# A nanobody against a bacterial ferredoxin

A glutamine on a helix of the target, a bacterial ferredoxin, meets all three complementarity-determining regions (CDRs) of the starting nanobody. The rest of the site includes strands bearing valines and a loop bearing a tryptophan.

Target sequence: MPKIRFETSDREVEFEEGDDVNVLRVAIRNDCGVPWKCASGLCGTDRITVVEGLENFEPPRRRERERLGDLVDQGVRLACQSYVTGDVTVVWDPDQQGIDEDSKAGKRLKAQWLDAEDGAR

Starting binder: EVQLLESGGGEVQPGGSLRLSCAASGFTVSDFRMSWYRQAPGKQREWVSVIVVLGDTFYAESVKGRFTISRDNAKNTLYLQMSSLRAEDTAVYYCAKLSTERGKASTYWGQGTLVTVKP

This is the structural model for those sequences.
Amino acid sequence: MPKIRFETSDREVEFEEGDDVNVLRVAIRNDCGVPWKCASGLCGTDRITVVEGLENFEPPRRRERERLGDLVDQGVRLACQSYVTGDVTVVWDPDQQGIDEDSKAGKRLKAQWLDAEDGAR
Amino acid sequence: EVQLLESGGGEVQPGGSLRLSCAASGFTVSDFRMSWYRQAPGKQREWVSVIVVLGDTFYAESVKGRFTISRDNAKNTLYLQMSSLRAEDTAVYYCAKLSTERGKASTYWGQGTLVTVKP
Repeated sequence: MPKIRFETSDREVEFEEGDDVNVLRVAIRNDCGVPWKCASGLCGTDRITVVEGLENFEPPRRRERERLGDLVDQGVRLACQSYVTGDVTVVWDPDQQGIDEDSKAGKRLKAQWLDAEDGAR
Repeated sequence: EVQLLESGGGEVQPGGSLRLSCAASGFTVSDFRMSWYRQAPGKQREWVSVIVVLGDTFYAESVKGRFTISRDNAKNTLYLQMSSLRAEDTAVYYCAKLSTERGKASTYWGQGTLVTVKP
């Protein structure tokens, strides 16, 4: 089964091929330690560096490119905006900060993901 | 033209140290994310370490505390200082530069340098 390797926290999460797999949702549900605030692509707190499997990430969307700029070209993604289809490995700085930590959108999305139970991780 | 030239590999006893170098040309090392990977015989290539543009460093768990990635901007060279070497560190080590062209990510690889840790 394909997996997300959260190298910084030494965690792995397997998922079923074909599932709709959001990286931040998986990280929150499995306590993998990715920092996050807004989950909407606005704050940048949940940025990750992809060290293996960048080809297995869906292409970056407009908001992600606007927030990250040239960092997207260096394999940096926003976990909340990232969907994966195969094996990946990610790292991050545990002390990284975002711009808008109390975003209303982020609070709402976290509540949705923490309540969800289906296979979409 | 992008070129990456690894050196510094060799044979070493367990517990020993080596410093790998990757001389880069055709680009400025500090402007790009740079990485080390390794491939043991019969195994898949695995990520070892990365230094990102702003200088933060990350390591695979299997090498954390023993390996240090660095760069020397004056010499345009990436380094991997390896210590407390073990037999499982035996592999060909590759310097890697991530490149994105027209939205497509690709990796430029050096030729590799062999590190052998004798049993």

Every structure and effect on binding described here is computed, not measured. Numbering runs sequentially along each chain, without an antibody scheme. All substitutions are in the binder, and each variant is built on and compared with the incumbent, the best design so far.

## CDR1 and the target helix

What does p.Arg33Leu/p.Asp56Lys do to the starting design?

Prediction: It is expected to reduce affinity. In CDR1, Arg33 lies against target Gln74 and hydrogen-bonds to the backbone of target Val50 and Gln74. Leucine keeps only the packing. In CDR2, Lys56 gains a salt bridge to target Asp93 where aspartate had no stable contact, but this apparently fails to offset the lost bonds.

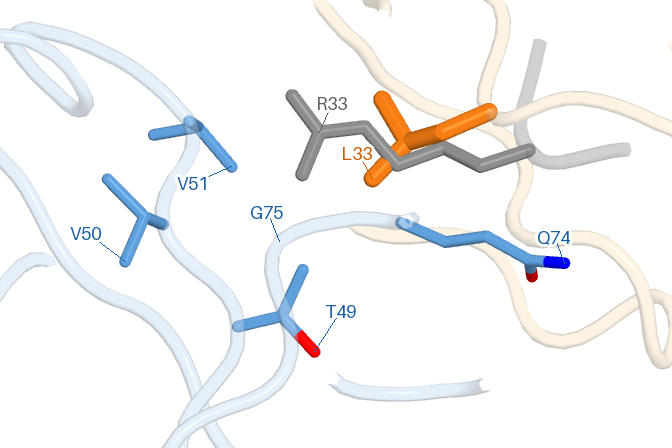
The p.Arg33Leu substitution, with the old side chain gray, the new one orange and target residues, including Val50 and Gln74, blue. Each close-up shows one of several predicted models, with close polar atoms joined by dashes; the text goes by what most predictions agree on, which may be fewer bonds.

How does p.Asp31Ser/p.Arg33Thr compare?

Prediction: It is a better predicted binder and becomes the incumbent. Thr33 gives up arginine's bond to target Val50 but still packs against target Gln74 and bonds to its backbone. Its own backbone now bonds to Gln74 too, and Ser31 brushes that residue, whereas Asp31 had no lasting contact. A short polar side chain may let CDR1 settle closer, though neither substitution can be credited alone.

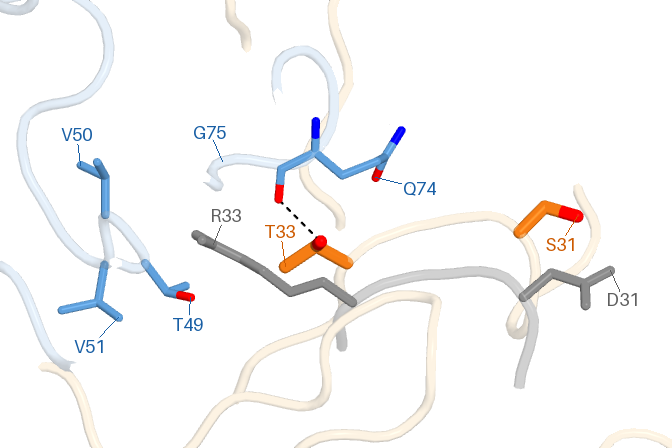
The p.Asp31Ser/p.Arg33Thr pair with target Val50, Gln74 and Gly75.

## CDR3 and the target helix

What follows from p.Thr100Val/p.Thr107Arg?

Prediction: A large predicted loss. In the incumbent, Thr100 hydrogen-bonds to the backbone of target Asp73, while Thr107 makes no persistent contact. Valine removes a hydroxyl, and arginine adds bulk and charge. The variant cannot be placed reliably on the target, so contacts do not reveal which change matters.

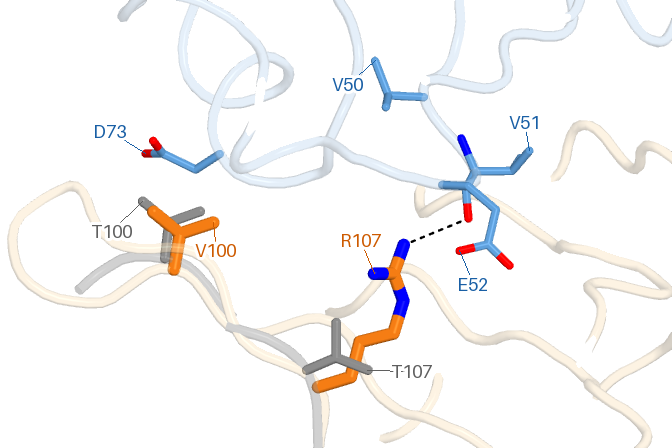
The p.Thr100Val/p.Thr107Arg pair with target Glu52 and Asp73.

How does p.Phe32Asn/p.Leu98Trp fare?

Prediction: It is expected to be a weaker binder. Asn32 packs against and hydrogen-bonds to target Gln74, which Phe32 only grazed. Leu98 lay against target Leu54 and Gln74, whereas tryptophan meets Gln74 and Gly75. Losing the hydrophobic contact between leucines may outweigh the new bond.

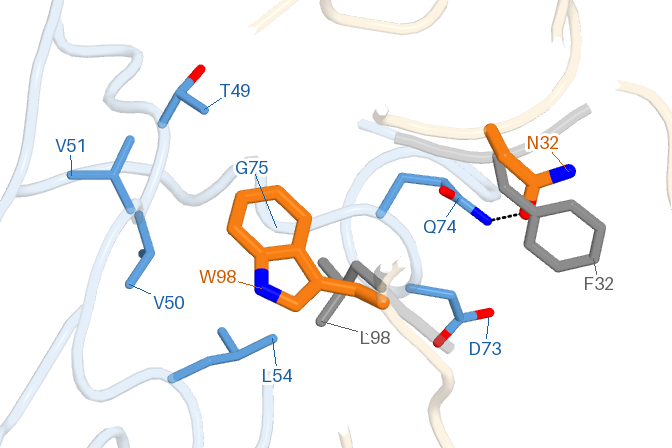
The p.Phe32Asn/p.Leu98Trp pair with target Leu54, Gln74 and Gly75.

## Binder position 33 and the surrounding loops

What is the effect of p.Thr33Gly/p.Phe58Tyr?

Prediction: Predicted affinity decreases sharply. Glycine removes the side chain resting on target Gln74 and makes the backbone more flexible. Tyrosine adds a hydroxyl to the CDR2 ring that covers target Val91, Trp92 and Asp93. Either could unsettle the fit, but no dependable structure emerges to distinguish them.

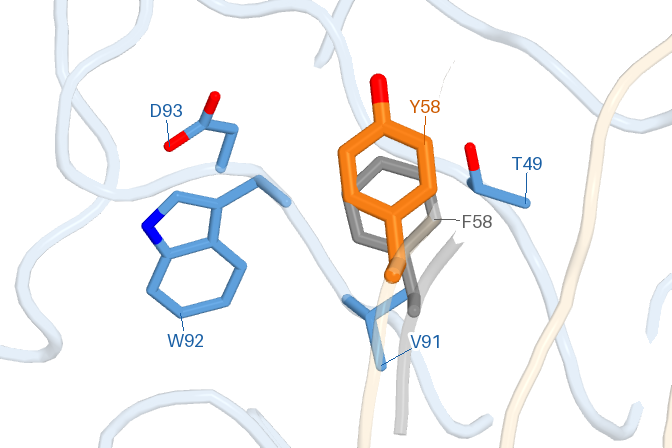
The p.Phe58Tyr substitution with target Val91, Trp92 and Asp93.

Where does p.Thr33Ala/p.Thr100Lys rank?

Prediction: It is a far poorer predicted binder. The incumbent's Thr33 and Thr100 bond to the target backbone at Gln74 and Asp73, respectively. Alanine has no hydroxyl, and lysine is much longer than threonine. Although lysine could in principle pair with Asp73, the modelled complex is too uncertain to support that idea.

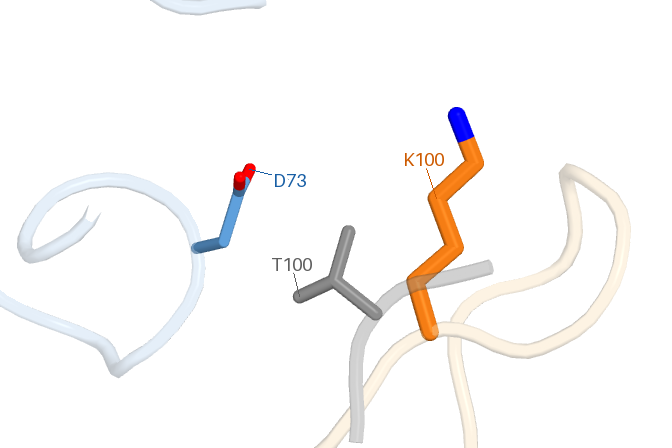
The p.Thr100Lys substitution near target Asp73, overlaid on the incumbent's pose.

What happens with p.Thr33His/p.Val52Trp?

Prediction: The pair is expected to reduce affinity greatly. Rings replace two compact side chains, Thr33 against target Gln74 and CDR2's Val52 against target Thr49. Crowding is a plausible cause, although the new contacts cannot be assigned.

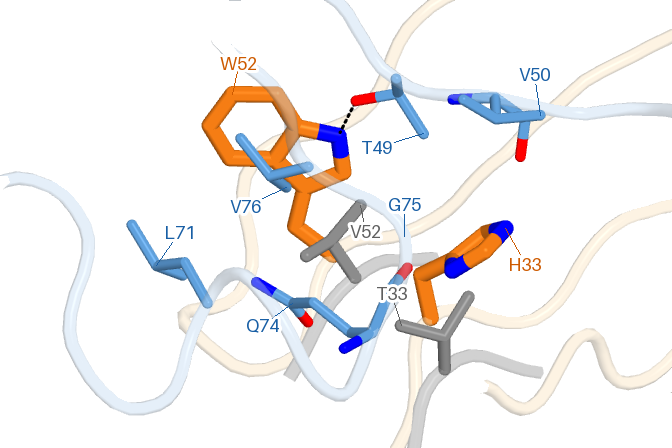
The p.Thr33His/p.Val52Trp pair with target Thr49, Gln74 and Val76.

What does p.Thr33Tyr/p.Leu54Tyr bring?

Prediction: A large predicted loss. Binder Leu54, in CDR2, normally makes a hydrophobic contact with target Leu71, near where Thr33 meets target Gln74. Two tyrosines may be too bulky for this helical surface, and no convincing bound arrangement is found.

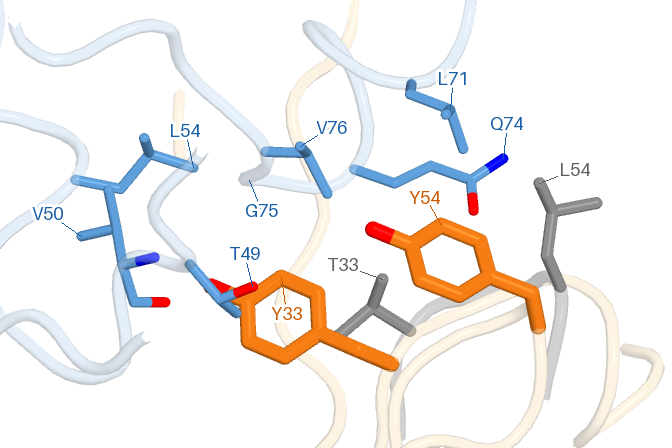
The p.Thr33Tyr/p.Leu54Tyr pair with target Leu71 and Gln74.

How does p.Thr33Gln/p.Leu98Trp perform?

Prediction: It is expected to be a much weaker binder. Both original residues touch target Gln74, and with both enlarged the binder's placement is unresolved. Trp98 accompanied a milder loss when paired with Asn32, which suggests that glutamine, though polar, is a poor replacement for Thr33. The differing partners leave that unproven.

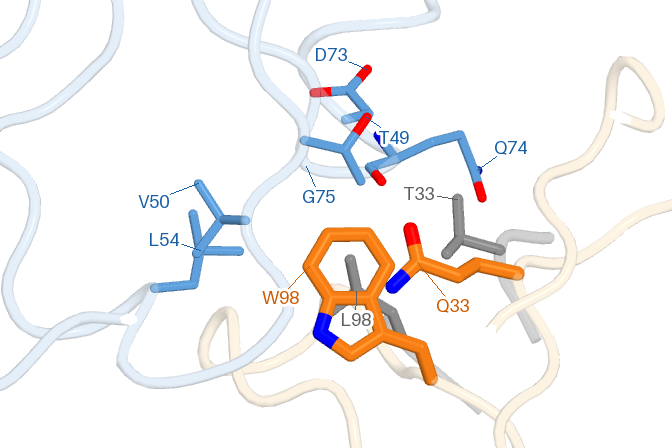
The p.Thr33Gln/p.Leu98Trp pair with target Leu54, Gln74 and Gly75.

## The hydrophobic contacts of CDR2 and CDR3

What comes of p.Phe32Leu/p.Val50Ile?

Prediction: Predicted affinity decreases steeply. In the incumbent, Phe32 only skims target Gln74, and Val50 rests on target Val51. Isoleucine's extra carbon might crowd that strand, or phenylalanine might help shape CDR1. Without a trustworthy complex, the contacts leave the loss unexplained.

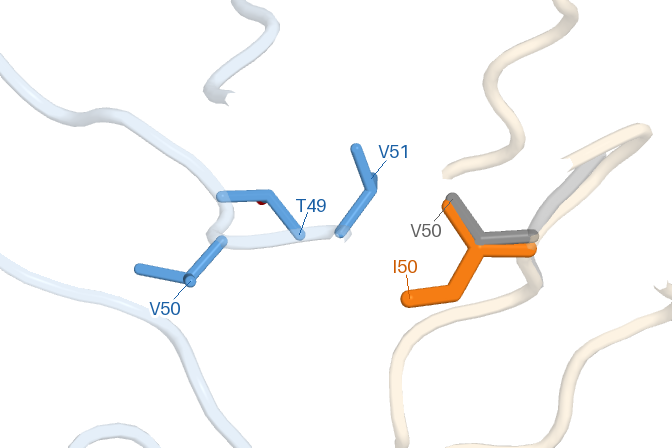
The p.Val50Ile substitution with target Thr49, Val50 and Val51.

How does p.Leu54Gln/p.Ala105Lys compare?

Prediction: It is a much poorer predicted binder. Binder Leu54 sits against target Leu71, and Ala105 in CDR3 against target Leu54. A polar amide and a long charged side chain probably suit these nonpolar partners badly, though where they would lie is uncertain.

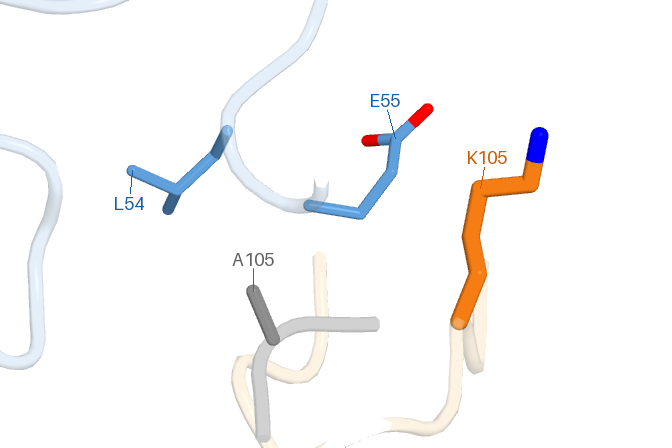
The p.Ala105Lys substitution near target Leu54 and Glu55, overlaid on the incumbent's pose.

What is the result of p.Val53Thr/p.Thr100Ser?

Prediction: It is expected to reduce affinity severely. Val53 in CDR2 leans on target Gln74, and threonine exchanges one of its methyl groups for a hydroxyl. Serine retains a hydroxyl that could bond to the backbone of target Asp73 but lacks Thr100's methyl. No reliable binding geometry results, perhaps because nonpolar surface is lost.

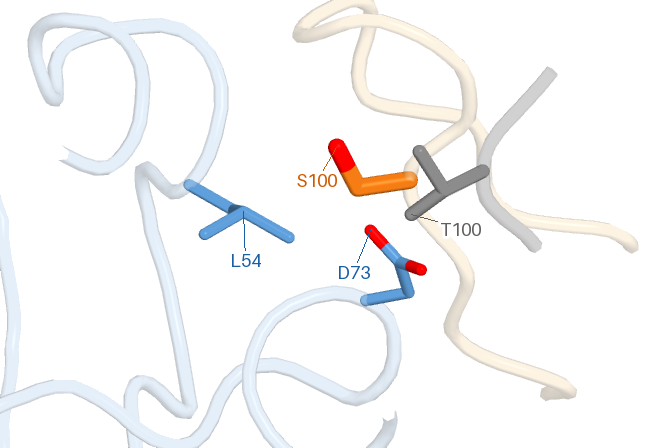
The p.Thr100Ser substitution with target Leu54 and Asp73.

Where does p.Val53Ile/p.Phe58Met stand?

Prediction: It is expected to be a far weaker binder. Isoleucine adds bulk beside target Gln74, while flexible methionine replaces the flat ring over target Val91, Trp92 and Asp93. The new interface is poorly defined, but since both replacements are hydrophobic, shape probably matters as well.

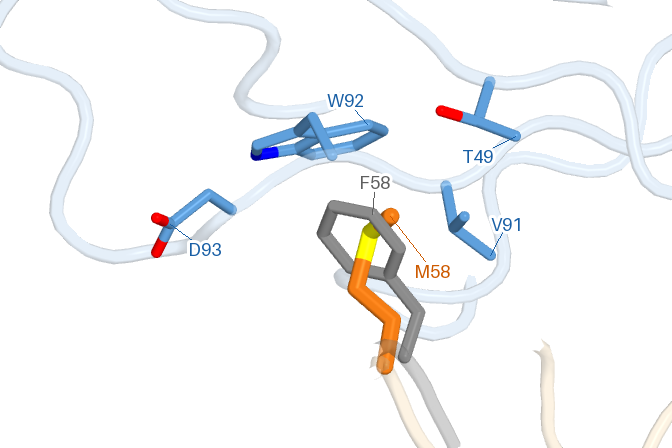
The p.Phe58Met substitution with target Val91, Trp92 and Asp93.

## Around target Thr49, Asp73 and Gln74

What does p.Val52Ile/p.Thr100Val do?

Prediction: It is expected to enhance affinity, and both substitutions pass into the new incumbent. Val52 packed against target Thr49, whereas Ile52 lightly touches both Thr49 and Val76. Val100 trades threonine's bond to the backbone of target Asp73 for packing against that residue. That bond therefore looks dispensable, and Arg107 becomes the likelier cause of the earlier loss involving Val100. Neither substitution here is tested alone.

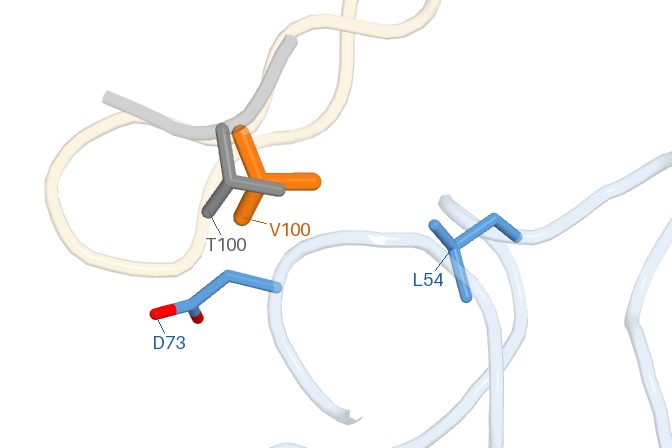
The p.Thr100Val substitution with target Leu54 and Asp73.

How does p.Thr33Ala/p.Ala105Asn fare?

Prediction: A large predicted loss. Ala33 lacks the hydroxyl that threonine offers target Gln74, and Asn105 puts an amide where alanine met target Leu54. As with the earlier Ala33 variant, no credible complex forms in the model. This is consistent with a need for threonine, though asparagine may contribute.

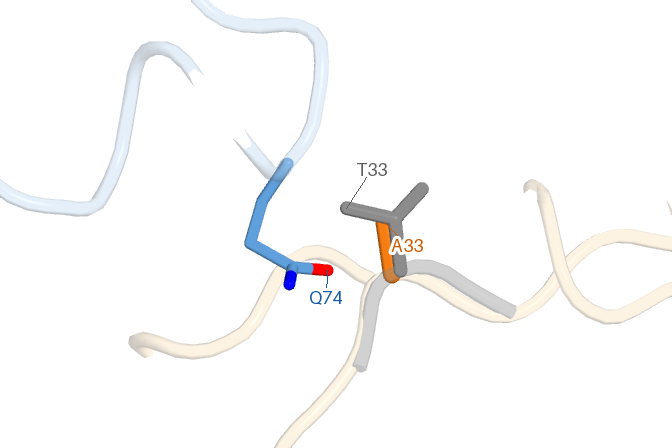
The p.Thr33Ala substitution near target Gln74, overlaid on the incumbent's pose.

What follows from p.Phe32Asn/p.Ile52Thr?

Prediction: Predicted affinity decreases. Asn32 merely grazes target Gln74, as phenylalanine did, without the hydrogen bond it made alongside Trp98. Thr52 keeps a light touch on target Thr49 but no longer reaches Val76. Reduced hydrophobic contact may contribute, although such faint contacts explain little.

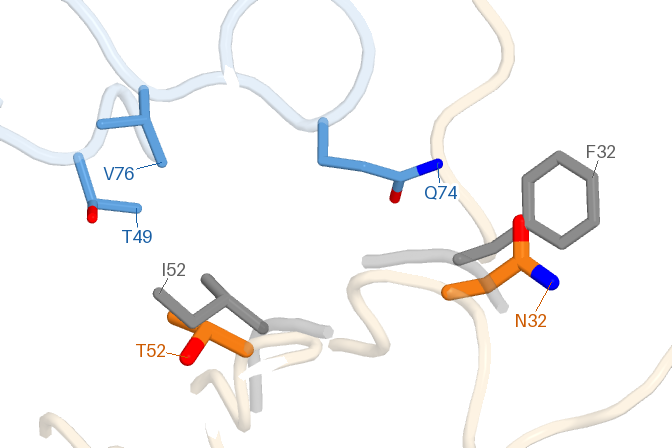
The p.Phe32Asn/p.Ile52Thr pair with target Thr49, Gln74 and Val76.

## The whole interface

The best design carries p.Asp31Ser/p.Arg33Thr/p.Val52Ile/p.Thr100Val. It is a far better predicted binder than the start, and its interface is modelled with moderate confidence.

Final binder: EVQLLESGGGEVQPGGSLRLSCAASGFTVSSFTMSWYRQAPGKQREWVSVIIVLGDTFYAESVKGRFTISRDNAKNTLYLQMSSLRAEDTAVYYCAKLSVERGKASTYWGQGTLVTVKP

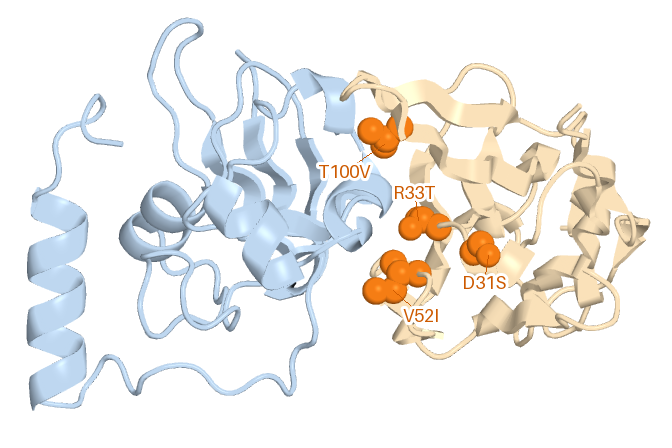
The final complex, with the target pale blue, the binder pale orange and side chains that differ from the start as orange spheres.

The predictions favor a compact fit around target Gln74, with binder Thr33 supplying hydrogen bonds and Val53 and Leu98 supplying aliphatic packing. Nearby they favor nonpolar side chains of modest size: Ile52 near target Thr49 and Val76, Leu54 on target Leu71, Val100 on target Asp73 and Ala105 on target Leu54.

Along the strands, the favored design keeps Val50 on target Val51 and aromatic Phe58 on target Val91 and Trp92. Its framework contacts were never varied: Trp47 covers target Glu7, Val51, Glu52 and Val91, Tyr37 bonds to the backbone of target Val51, and the backbone of Glu61 bonds to target Glu7.

Because substitutions always came in pairs, advice on single binder positions is an inference. The predictions argue against replacing Phe32, Thr33 or Phe58, placing large rings at 52, 54 or 98, making 52, 53, 54 or 105 polar, and putting arginine at 107. They favor preserving shape and packing over adding an isolated salt bridge or hydrogen bond.